Tuning a nanobody against a bacterial CRISPR-associated protein

The starting design is a 114-residue nanobody that sits against a helical patch of a bacterial CRISPR-associated protein and reaches across to a neighbouring strand. The structures and outcomes described here all come from computer prediction, and real binding may differ.

Target sequence: MYLVFSHSLTKEQEEDARKSLKIDKFIYMPDELKNIWANINPYGELPTDDIQKIKDYLYDNAKKGDFILIQGDFGAVFNLVKWCFENDFVPVYSTTKRVHQEKTLKSGQVESRKIFKHVNFRRYI

Starting nanobody: QVQLQESGGGLVQAGGSLRLSCAASGSTLDRPTWGWYRQAPGKQREFVAISGHRTADYAGSVKGRFTISRDNAKNTVYLQMNSLEPEDTAVYYCNVLHRGDEYWGQGTQVTVSA

Predicted complex (target, then binder):
């Protein structure tokens, strides 16, 4: 699975990808491409020249049928997902659900919050 | 399985030029992604250049002065370094990405004197 993603996978995400998608290897982009993806210019039009560098990386390294995790700037994601369909790659994203979490602090106080837990890898369509 | 060997480093005066080479051996590479990185004493390794099949990209500090190129028949990548400055002094490392595997060279020293 190629990771077009500005963060690292959680343990739960890795475990699910191994079980449900039969992934044996997780491939992060070089830091330079990861920085491009994390810092999509918010001014002007979508920076298609920068996104093309990521497309060229995937074209060089991925094979037909490979899963590609794509999460980030909405315009960039849409552009890259469309390109993945044209090149027979399988673009996916992580779905989450909100869960209640309680934590006892060192002071003995209980902290209660809602967190997002990974549920599934869903195909873009 | 892939072994990388850098060459072409040395001492040069400011304003001068050097050409680095990196040759890959040990396995057949189909559309490798080549990279050059550098590390100055006491600093973290930093990106210099990357070359895919169709595109190249450069660190802002070297853009316009450095050029990455490759010879696929020789499994070799080059870094042409022009208008060298003392701040370019570092150990330069070659890198290859191939089908999700990452390989590094041992590095070559580049020293730019004022």
């Amino acid at each position: 699975m190629y990771l077009v993603f500005s963060h690292s996978l959680t343990k739960e995400q890795e475990e699910d990808a191994r079980k449900s998608l039969k992934i044996d290897k997780f491939i992060y982009m070089p830091d330079e491409l990861k920085n491009i993806w994390a810092n999509i210019n918010p001014y002007g039009e979508l920076p298609t020249d920068d996104i093309q560098k990521i497309k060229d990386y995937l074209y060089d390294n991925a094979k037909k049928g490979d899963f590609i995790l794509i999460q980030g700037d909405f315009g960039a994601v849409f552009n890259l997902v469309k390109w993945c369909f044209e090149n027979d790659f399988v673009p996916v994203y992580s779905t989450t659900k909100r869960v209640h979490q309680e934590k006892t602090l060192k002071s003995g106080q209980v902290e209660s919050r809602k967190i997002f837990k990974h549920v599934n890898f869903r195909r873009y369509i | 399985q892939v072994q990388l060997q850098e060459s072409g480093g040395g001492l040069v005066q400011a304003g001068g030029s050097l050409r680095l080479s990196c040759a890959a051996s040990g396995s057949t590479l189909d559309r490798p992604t080549w990279g050059w990185y550098r590390q100055a004493p006491g600093k973290q390794r930093e990106f210099v250049a990357i070359s895919g099949h169709r595109t190249a990209d450069y660190a802002g500090s070297v853009k316009g002065r450095f050029t990455i190129s490759r010879d696929n028949a020789k499994n070799t990548v080059y870094l042409q370094m022009n208008s060298l400055e003392p701040e370019d002094t570092a150990v330069y490392y070659c890198n290859v990405l191939h089908r999700g595997d990452e390989y590094w060279g041992q590095g070559t020293q580049v020293t730019v004197s004022a």

Residues are numbered sequentially along each chain, without an antibody numbering scheme. The nanobody's CDR1 and CDR2 loops lie along the target helix that carries K53, D56, Y59, D60 and N61. Its CDR3 loop meets the target's N61, K63 and K25, with binder D101 forming a salt bridge to K25. Binder I50 and L97 rest on the target's P30, while the framework residues Y37 and F47 contact the target's E32. Each mutant is built from the best design so far and compared with it, and every substitution is in the nanobody.

1. What happens with R31N and T55S together? R31 in CDR1 lies against the target's Y59 and D60, while T55 in CDR2 touches and hydrogen-bonds to the target's D56. Prediction: the modelled interaction gets much weaker. The mutant cannot be placed reliably, so there are no new contacts to read. Both side chains shrink and may cover the helix less well, but their effects cannot be separated here.

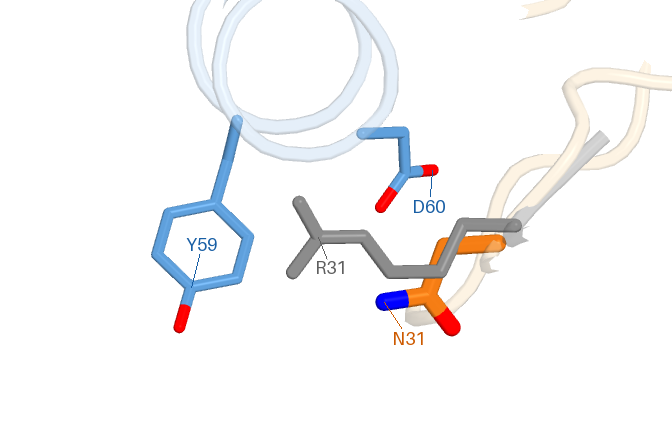
R31N beside the target's Y59 and D60, with the old side chain in gray, the new one in orange and target residues in blue. In every panel, a dashed line is a polar contact in that particular model; the text goes by what most predictions agree on, which may be fewer bonds.

2. How does R31Y fare alongside R99D? R31 contacts the target's Y59 and D60. R99 in CDR3 hydrogen-bonds to the target's N61 and the backbone of A62, and leans on K63. Prediction: a far weaker modelled interaction, with no dependable pose. Losing two positive charges and adding a negative one near the acidic D60 could be costly, though either substitution alone might be responsible.

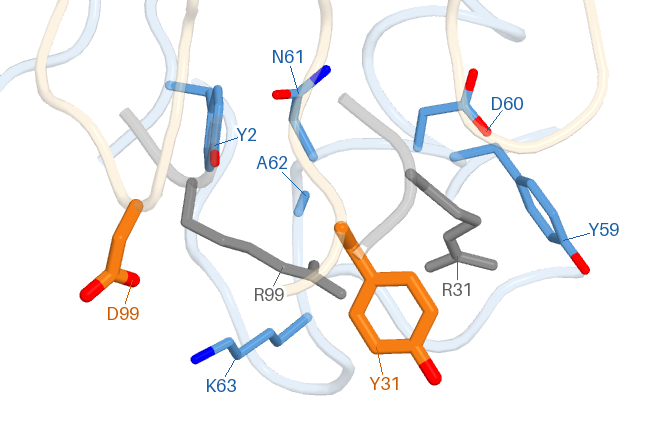
R31Y and R99D with the target's Y59, D60, N61, A62 and K63.

3. What about T33K with L97D? T33 in CDR1 hydrogen-bonds to the target's N61, and L97 in CDR3 rests on the target's P30. Prediction: the modelled interaction weakens sharply, and the nanobody's position becomes uncertain. Aspartate is a poor partner for a nonpolar proline ring, and lysine may be too long for the threonine's place. Either could explain the loss.

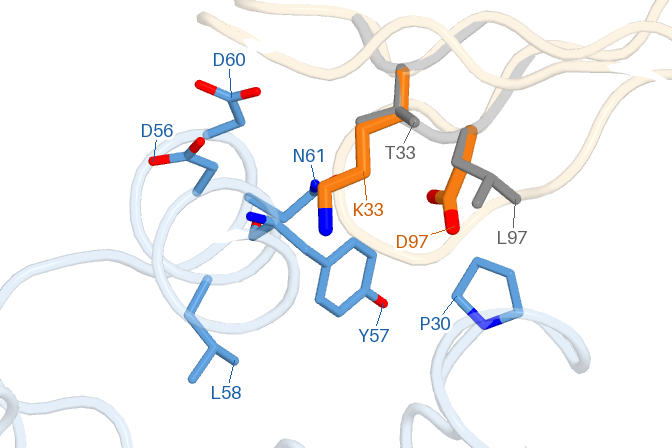
T33K and L97D, laid onto the earlier design's pose, near the target's P30, Y57, D60 and N61.

4. What does R31K do on its own? It trades the arginine lying against the target's Y59 and D60 for another long, positive side chain. Prediction: the modelled interaction gets weaker, and no trustworthy pose emerges. A positive charge near D60 is apparently not sufficient. Arginine's flat end may offer a contact surface that lysine lacks.

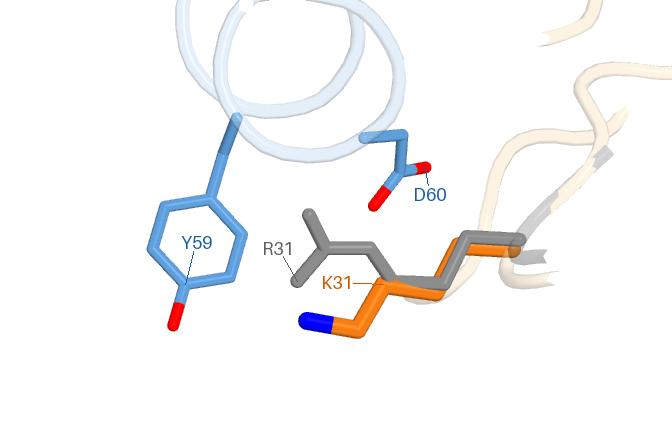
R31K next to the target's Y59 and D60.

5. And R31H? The same arginine, in contact with the target's Y59 and D60, becomes a compact, polar ring. Prediction: the modelled interaction gets stronger, making this the best design so far. H31 sits against D60 and no longer reaches Y59. Contacts also appear in CDR2: binder I50 meets the target's L33, the backbone of R54 hydrogen-bonds to D56, and T55 reaches Q52. Histidine may let the nanobody settle more closely along the helix than the longer arginine or lysine does.

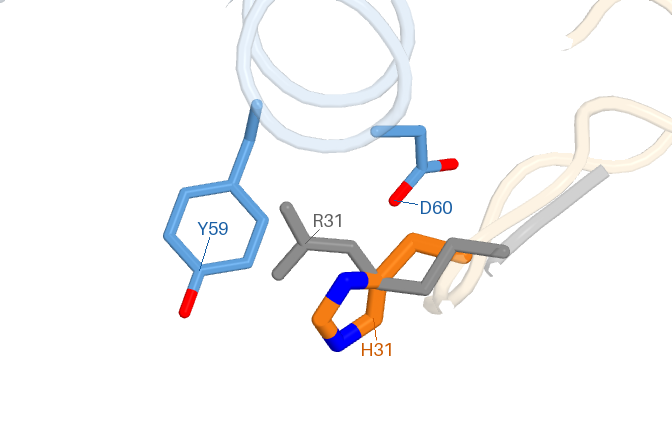
R31H next to the target's Y59 and D60.

6. With H31 carried forward, what comes of G52I and H98Y? G52 in CDR2 only grazes the target's D60, and H98 in CDR3 hydrogen-bonds through its backbone to the target's N61. Prediction: the modelled interaction is much weaker, and the mutant has no reliable placement. A branched isoleucine may crowd the helix where glycine takes almost no room, although the tyrosine could also contribute.

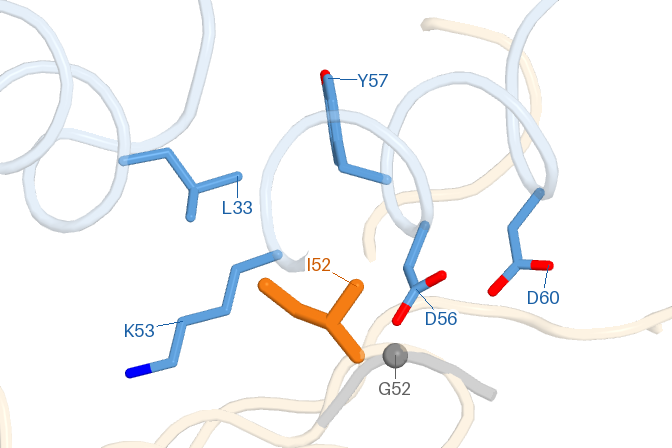
G52I among the target's L33, K53, D56, Y57 and D60.

7. What is the effect of R54S? R54 in CDR2 holds the target's D56 through a salt bridge and a backbone hydrogen bond. Prediction: a stronger modelled interaction, and this mutant takes over as the best design so far. S54 keeps the backbone bond and replaces the salt bridge with a side-chain hydrogen bond to D56. A short hydroxyl side chain can plausibly reach the carboxylate at less cost than a long, flexible arginine that must be held still.

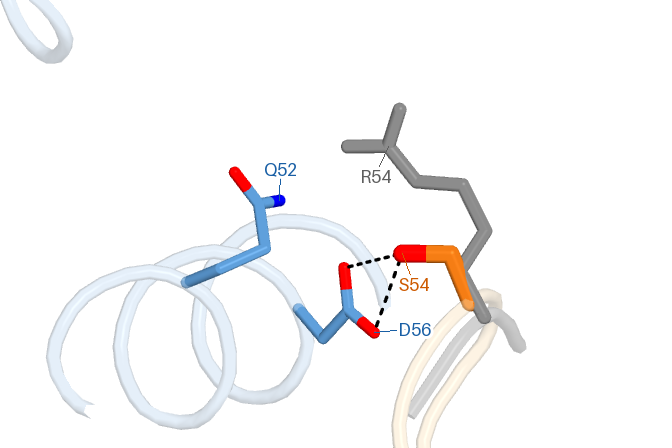
R54S with the target's Q52 and D56.

8. Building on H31 and S54, how do T55Y and D57L perform? T55 touches the target's Q52, K53 and D56, and hydrogen-bonds to D56 through both backbone and side chain. Binder D57 forms a salt bridge with the target's K53. Prediction: the modelled interaction gets far weaker. L57 finds nonpolar contacts with the target's L33, I36 and K53, but Y55 merely lies against D56, without hydrogen bonding. Binder I50 leaves P30, and the backbone bonds from S54 to D56 and from R99 to N61 disappear. Such scattered losses suggest that the added bulk at one or both positions shifts the whole nanobody.

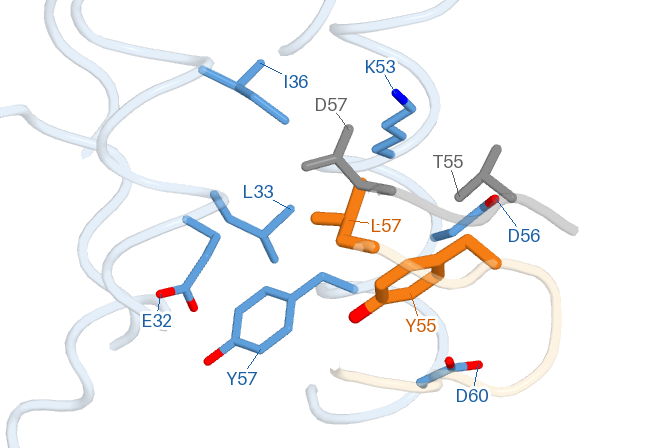
T55Y and D57L with the target's L33, I36, K53 and D56.

9. What does H53Y change? H53 in CDR2 lies against the target's D56 and D60, and its backbone hydrogen-bonds to D60. Prediction: the modelled interaction stays about the same, so H53 is retained. Y53 keeps the backbone bond, and its ring contacts D56 and Y59. Either ring seems able to cover this part of the helix, perhaps because the hydrogen bond does not depend on the side chain.

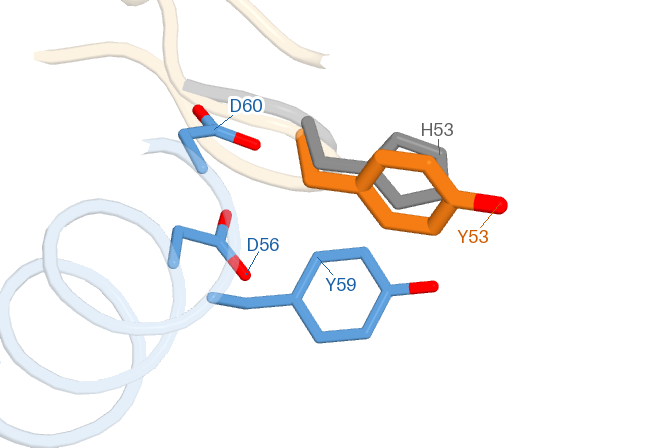
H53Y beside the target's D56, Y59 and D60.

10. How does T33I turn out? T33 hydrogen-bonds to the target's N61, and isoleucine keeps its branched shape while replacing the hydroxyl with hydrocarbon. Prediction: the modelled interaction drops steeply, leaving no credible pose. This substitution stands alone, so position 33 clearly matters to the prediction. It probably needs a small hydrogen-bonding side chain, which would also fit the earlier result for the mutant containing T33K.

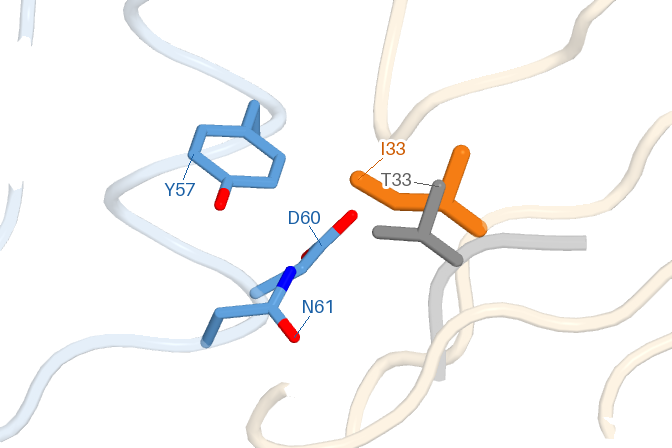
T33I near the target's Y57, D60 and N61.

11. What happens when T55S is made by itself? T55 hydrogen-bonds to the target's D56 and nestles against Q52, K53 and D56. Prediction: the modelled interaction weakens. S55 preserves the hydrogen bonding but loses the close packing. Threonine's methyl group is the only difference, so it likely fills a useful space against the helix. The hydroxyl alone does not seem to do the whole job.

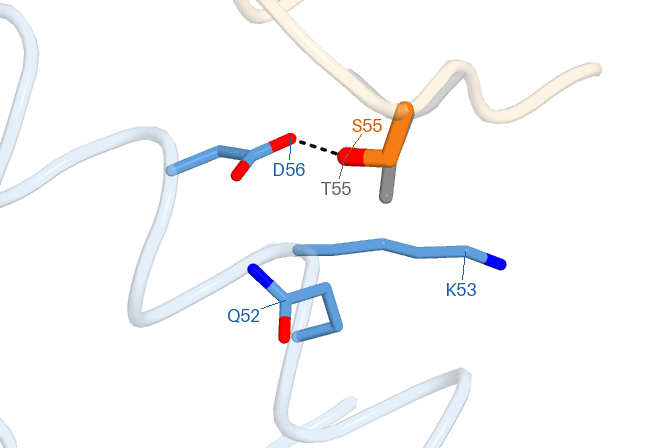
T55S with the target's Q52, K53 and D56.

12. Does P32V make a difference? P32 in CDR1 has only a glancing contact with the target's D60. Prediction: the modelled interaction is essentially unchanged, and the proline stays. V32 is just as marginal a neighbour of D60. This position appears to contribute little directly, and the loop seems able to do without proline's rigidity.

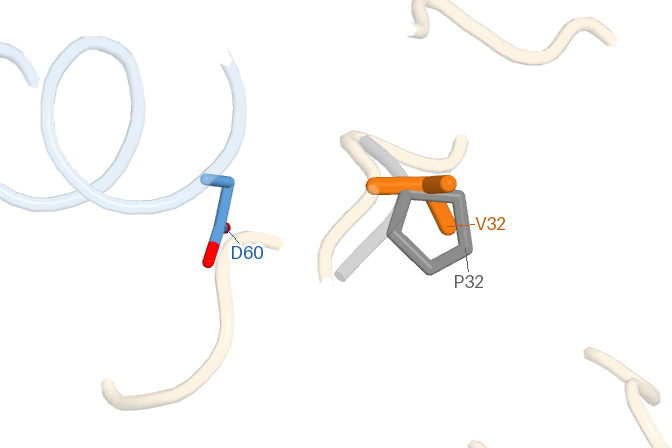
P32V near the target's D60.

13. What follows from S54P with G100L? S54 hydrogen-bonds to the target's D56 through backbone and side chain, while the backbone of G100 in CDR3 bonds to the target's K25. Prediction: the modelled interaction becomes much weaker, and the nanobody cannot be positioned with confidence. Proline has neither a backbone NH nor a hydroxyl to offer D56, and leucine may strain a turn that suits glycine. The mutant does not show which matters more.

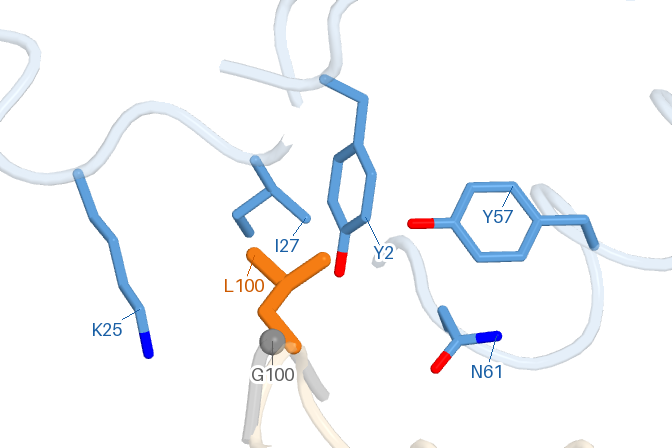
G100L, laid onto the earlier design's pose, near the target's Y2, K25, I27 and N61.

14. What do G52K and A56G do together? In CDR2, G52 brushes the target's D56 and D60, and binder A56 lightly contacts the target's K53. Prediction: a large weakening of the modelled interaction, with no settled pose. Lysine might seem a natural partner for those aspartates, but like isoleucine it may be too big for position 52. The new glycine could also loosen the loop.

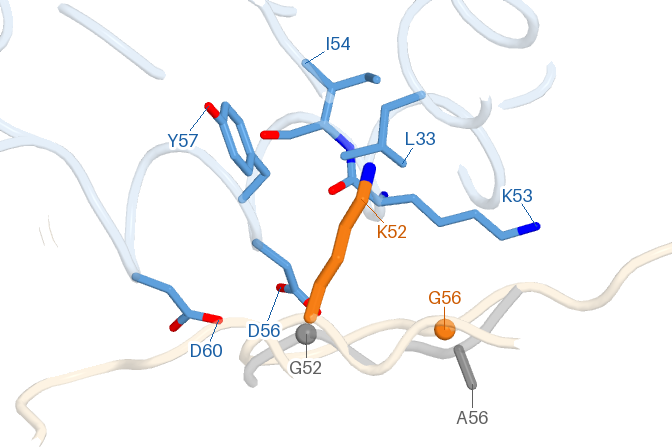
G52K and A56G, laid onto the earlier design's pose, with the target's K53, D56, Y57 and D60.

15. How does the design respond to D57G? Binder D57 lies against the target's K53 and forms a salt bridge with it. Prediction: the modelled interaction holds about level, and the best design so far is unchanged. G57 makes only faint contact with K53. The salt bridge therefore seems dispensable, perhaps because water competes well for these charged groups.

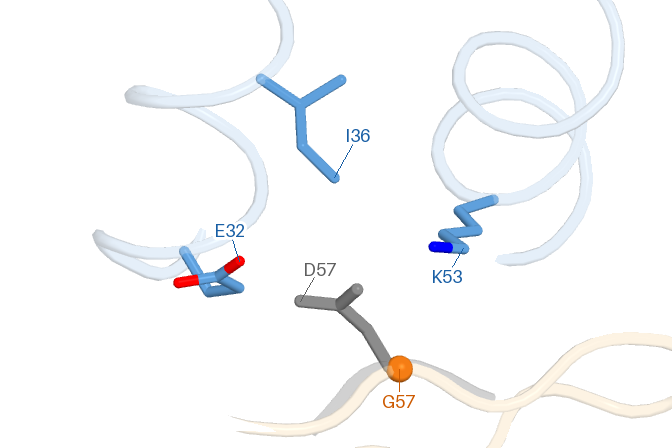
D57G with the target's E32, I36 and K53.

16. What about the conservative pair L97I and R99K? L97 rests on the target's P30. R99 hydrogen-bonds to the target's N61 and the backbone of A62, and contacts K63. Prediction: the modelled interaction gets weaker. I97 keeps P30 and adds the target's Y57, but K99 retains only its backbone bond to N61, and binder G100 loses its bond to K25. Lysine may be unable to reproduce arginine's spread of hydrogen bonds, though the isoleucine could also be shifting CDR3.

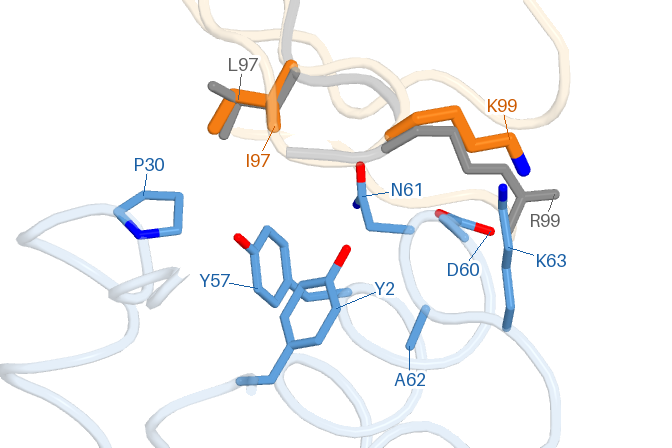
L97I and R99K with the target's P30, Y57, N61, A62 and K63.

17. What results from G52A with D57T? G52 skims the target's D56 and D60, and binder D57 pairs with the target's K53. Prediction: the modelled interaction strengthens, and both substitutions are kept. A52 fits against D56, while T57 gives up the salt bridge and sits loosely near the target's E32, L33, I36 and K53. Binder H31 gains a hydrogen bond to the backbone of D60 and T33 gains one to D60, although I50 loses L33. A methyl group may fill a gap at position 52 that is too small for isoleucine or lysine, but the credit belongs to the pair because neither substitution is tested alone.

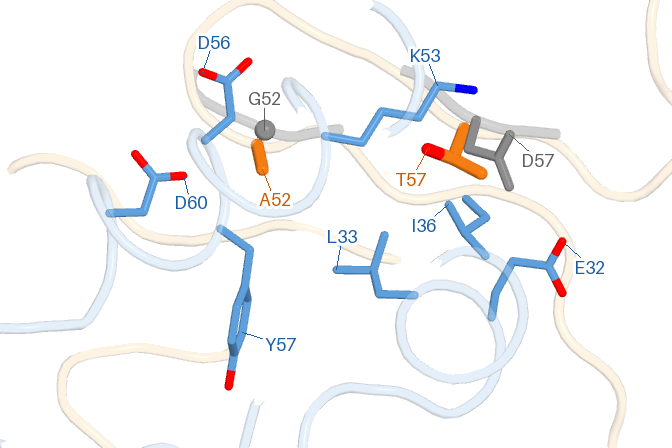
G52A and D57T with the target's E32, L33, I36, K53, D56 and D60.

The best design overall carries R31H, G52A, R54S and D57T. Its modelled interaction is far stronger than that of the starting design, though the predicted interface is only moderately confident.

Final nanobody: QVQLQESGGGLVQAGGSLRLSCAASGSTLDHPTWGWYRQAPGKQREFVAISAHSTATYAGSVKGRFTISRDNAKNTVYLQMNSLEPEDTAVYYCNVLHRGDEYWGQGTQVTVSA

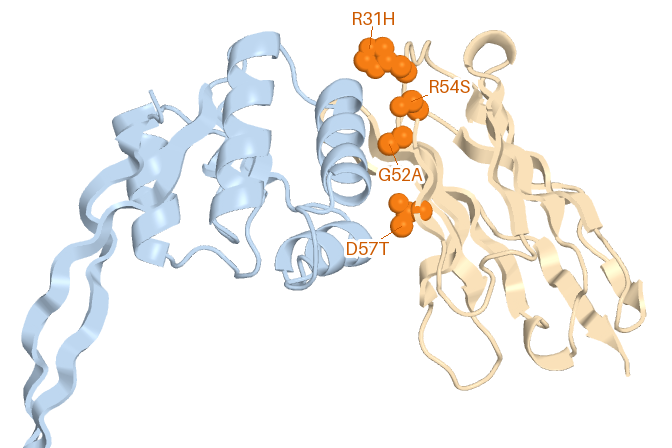
The final complex, with the target in pale blue, the nanobody in pale orange and the side chains that differ from the start as orange spheres.

For this target, the predictions favor a close, hydrogen-bonded fit around D56, D60 and N61. The target's D56 is best served by small residues in CDR2: serine at 54 and threonine at 55 for hydrogen bonds, threonine's methyl for packing, and probably alanine at 52. Around the target's D60 and N61, the preferred binder residues are histidine at 31, threonine at 33 and a histidine or tyrosine ring at 53, with framework R70 forming a salt bridge to D60 in the final model.

The rest of the predicted interface relies on nonpolar side chains, with binder I50 and L97 on the target's P30 and F47 against E32. It also uses the CDR3 backbone from H98 to G100, which bonds to the target's N61 and K25, along with the salt bridge from D101 to K25. R99 is worth keeping, while positions 32 and 57 show some tolerance.

The predictions argue against removing the hydroxyl at 33, trimming the methyl at 55 or putting lysine at 31. On the less direct evidence of paired substitutions, they also discourage bulk at 52, 55 or 100, proline at 54, and aspartate at 97 or 99. Along this helix, short side chains that fit and hydrogen-bond appear to count for more than matching charges.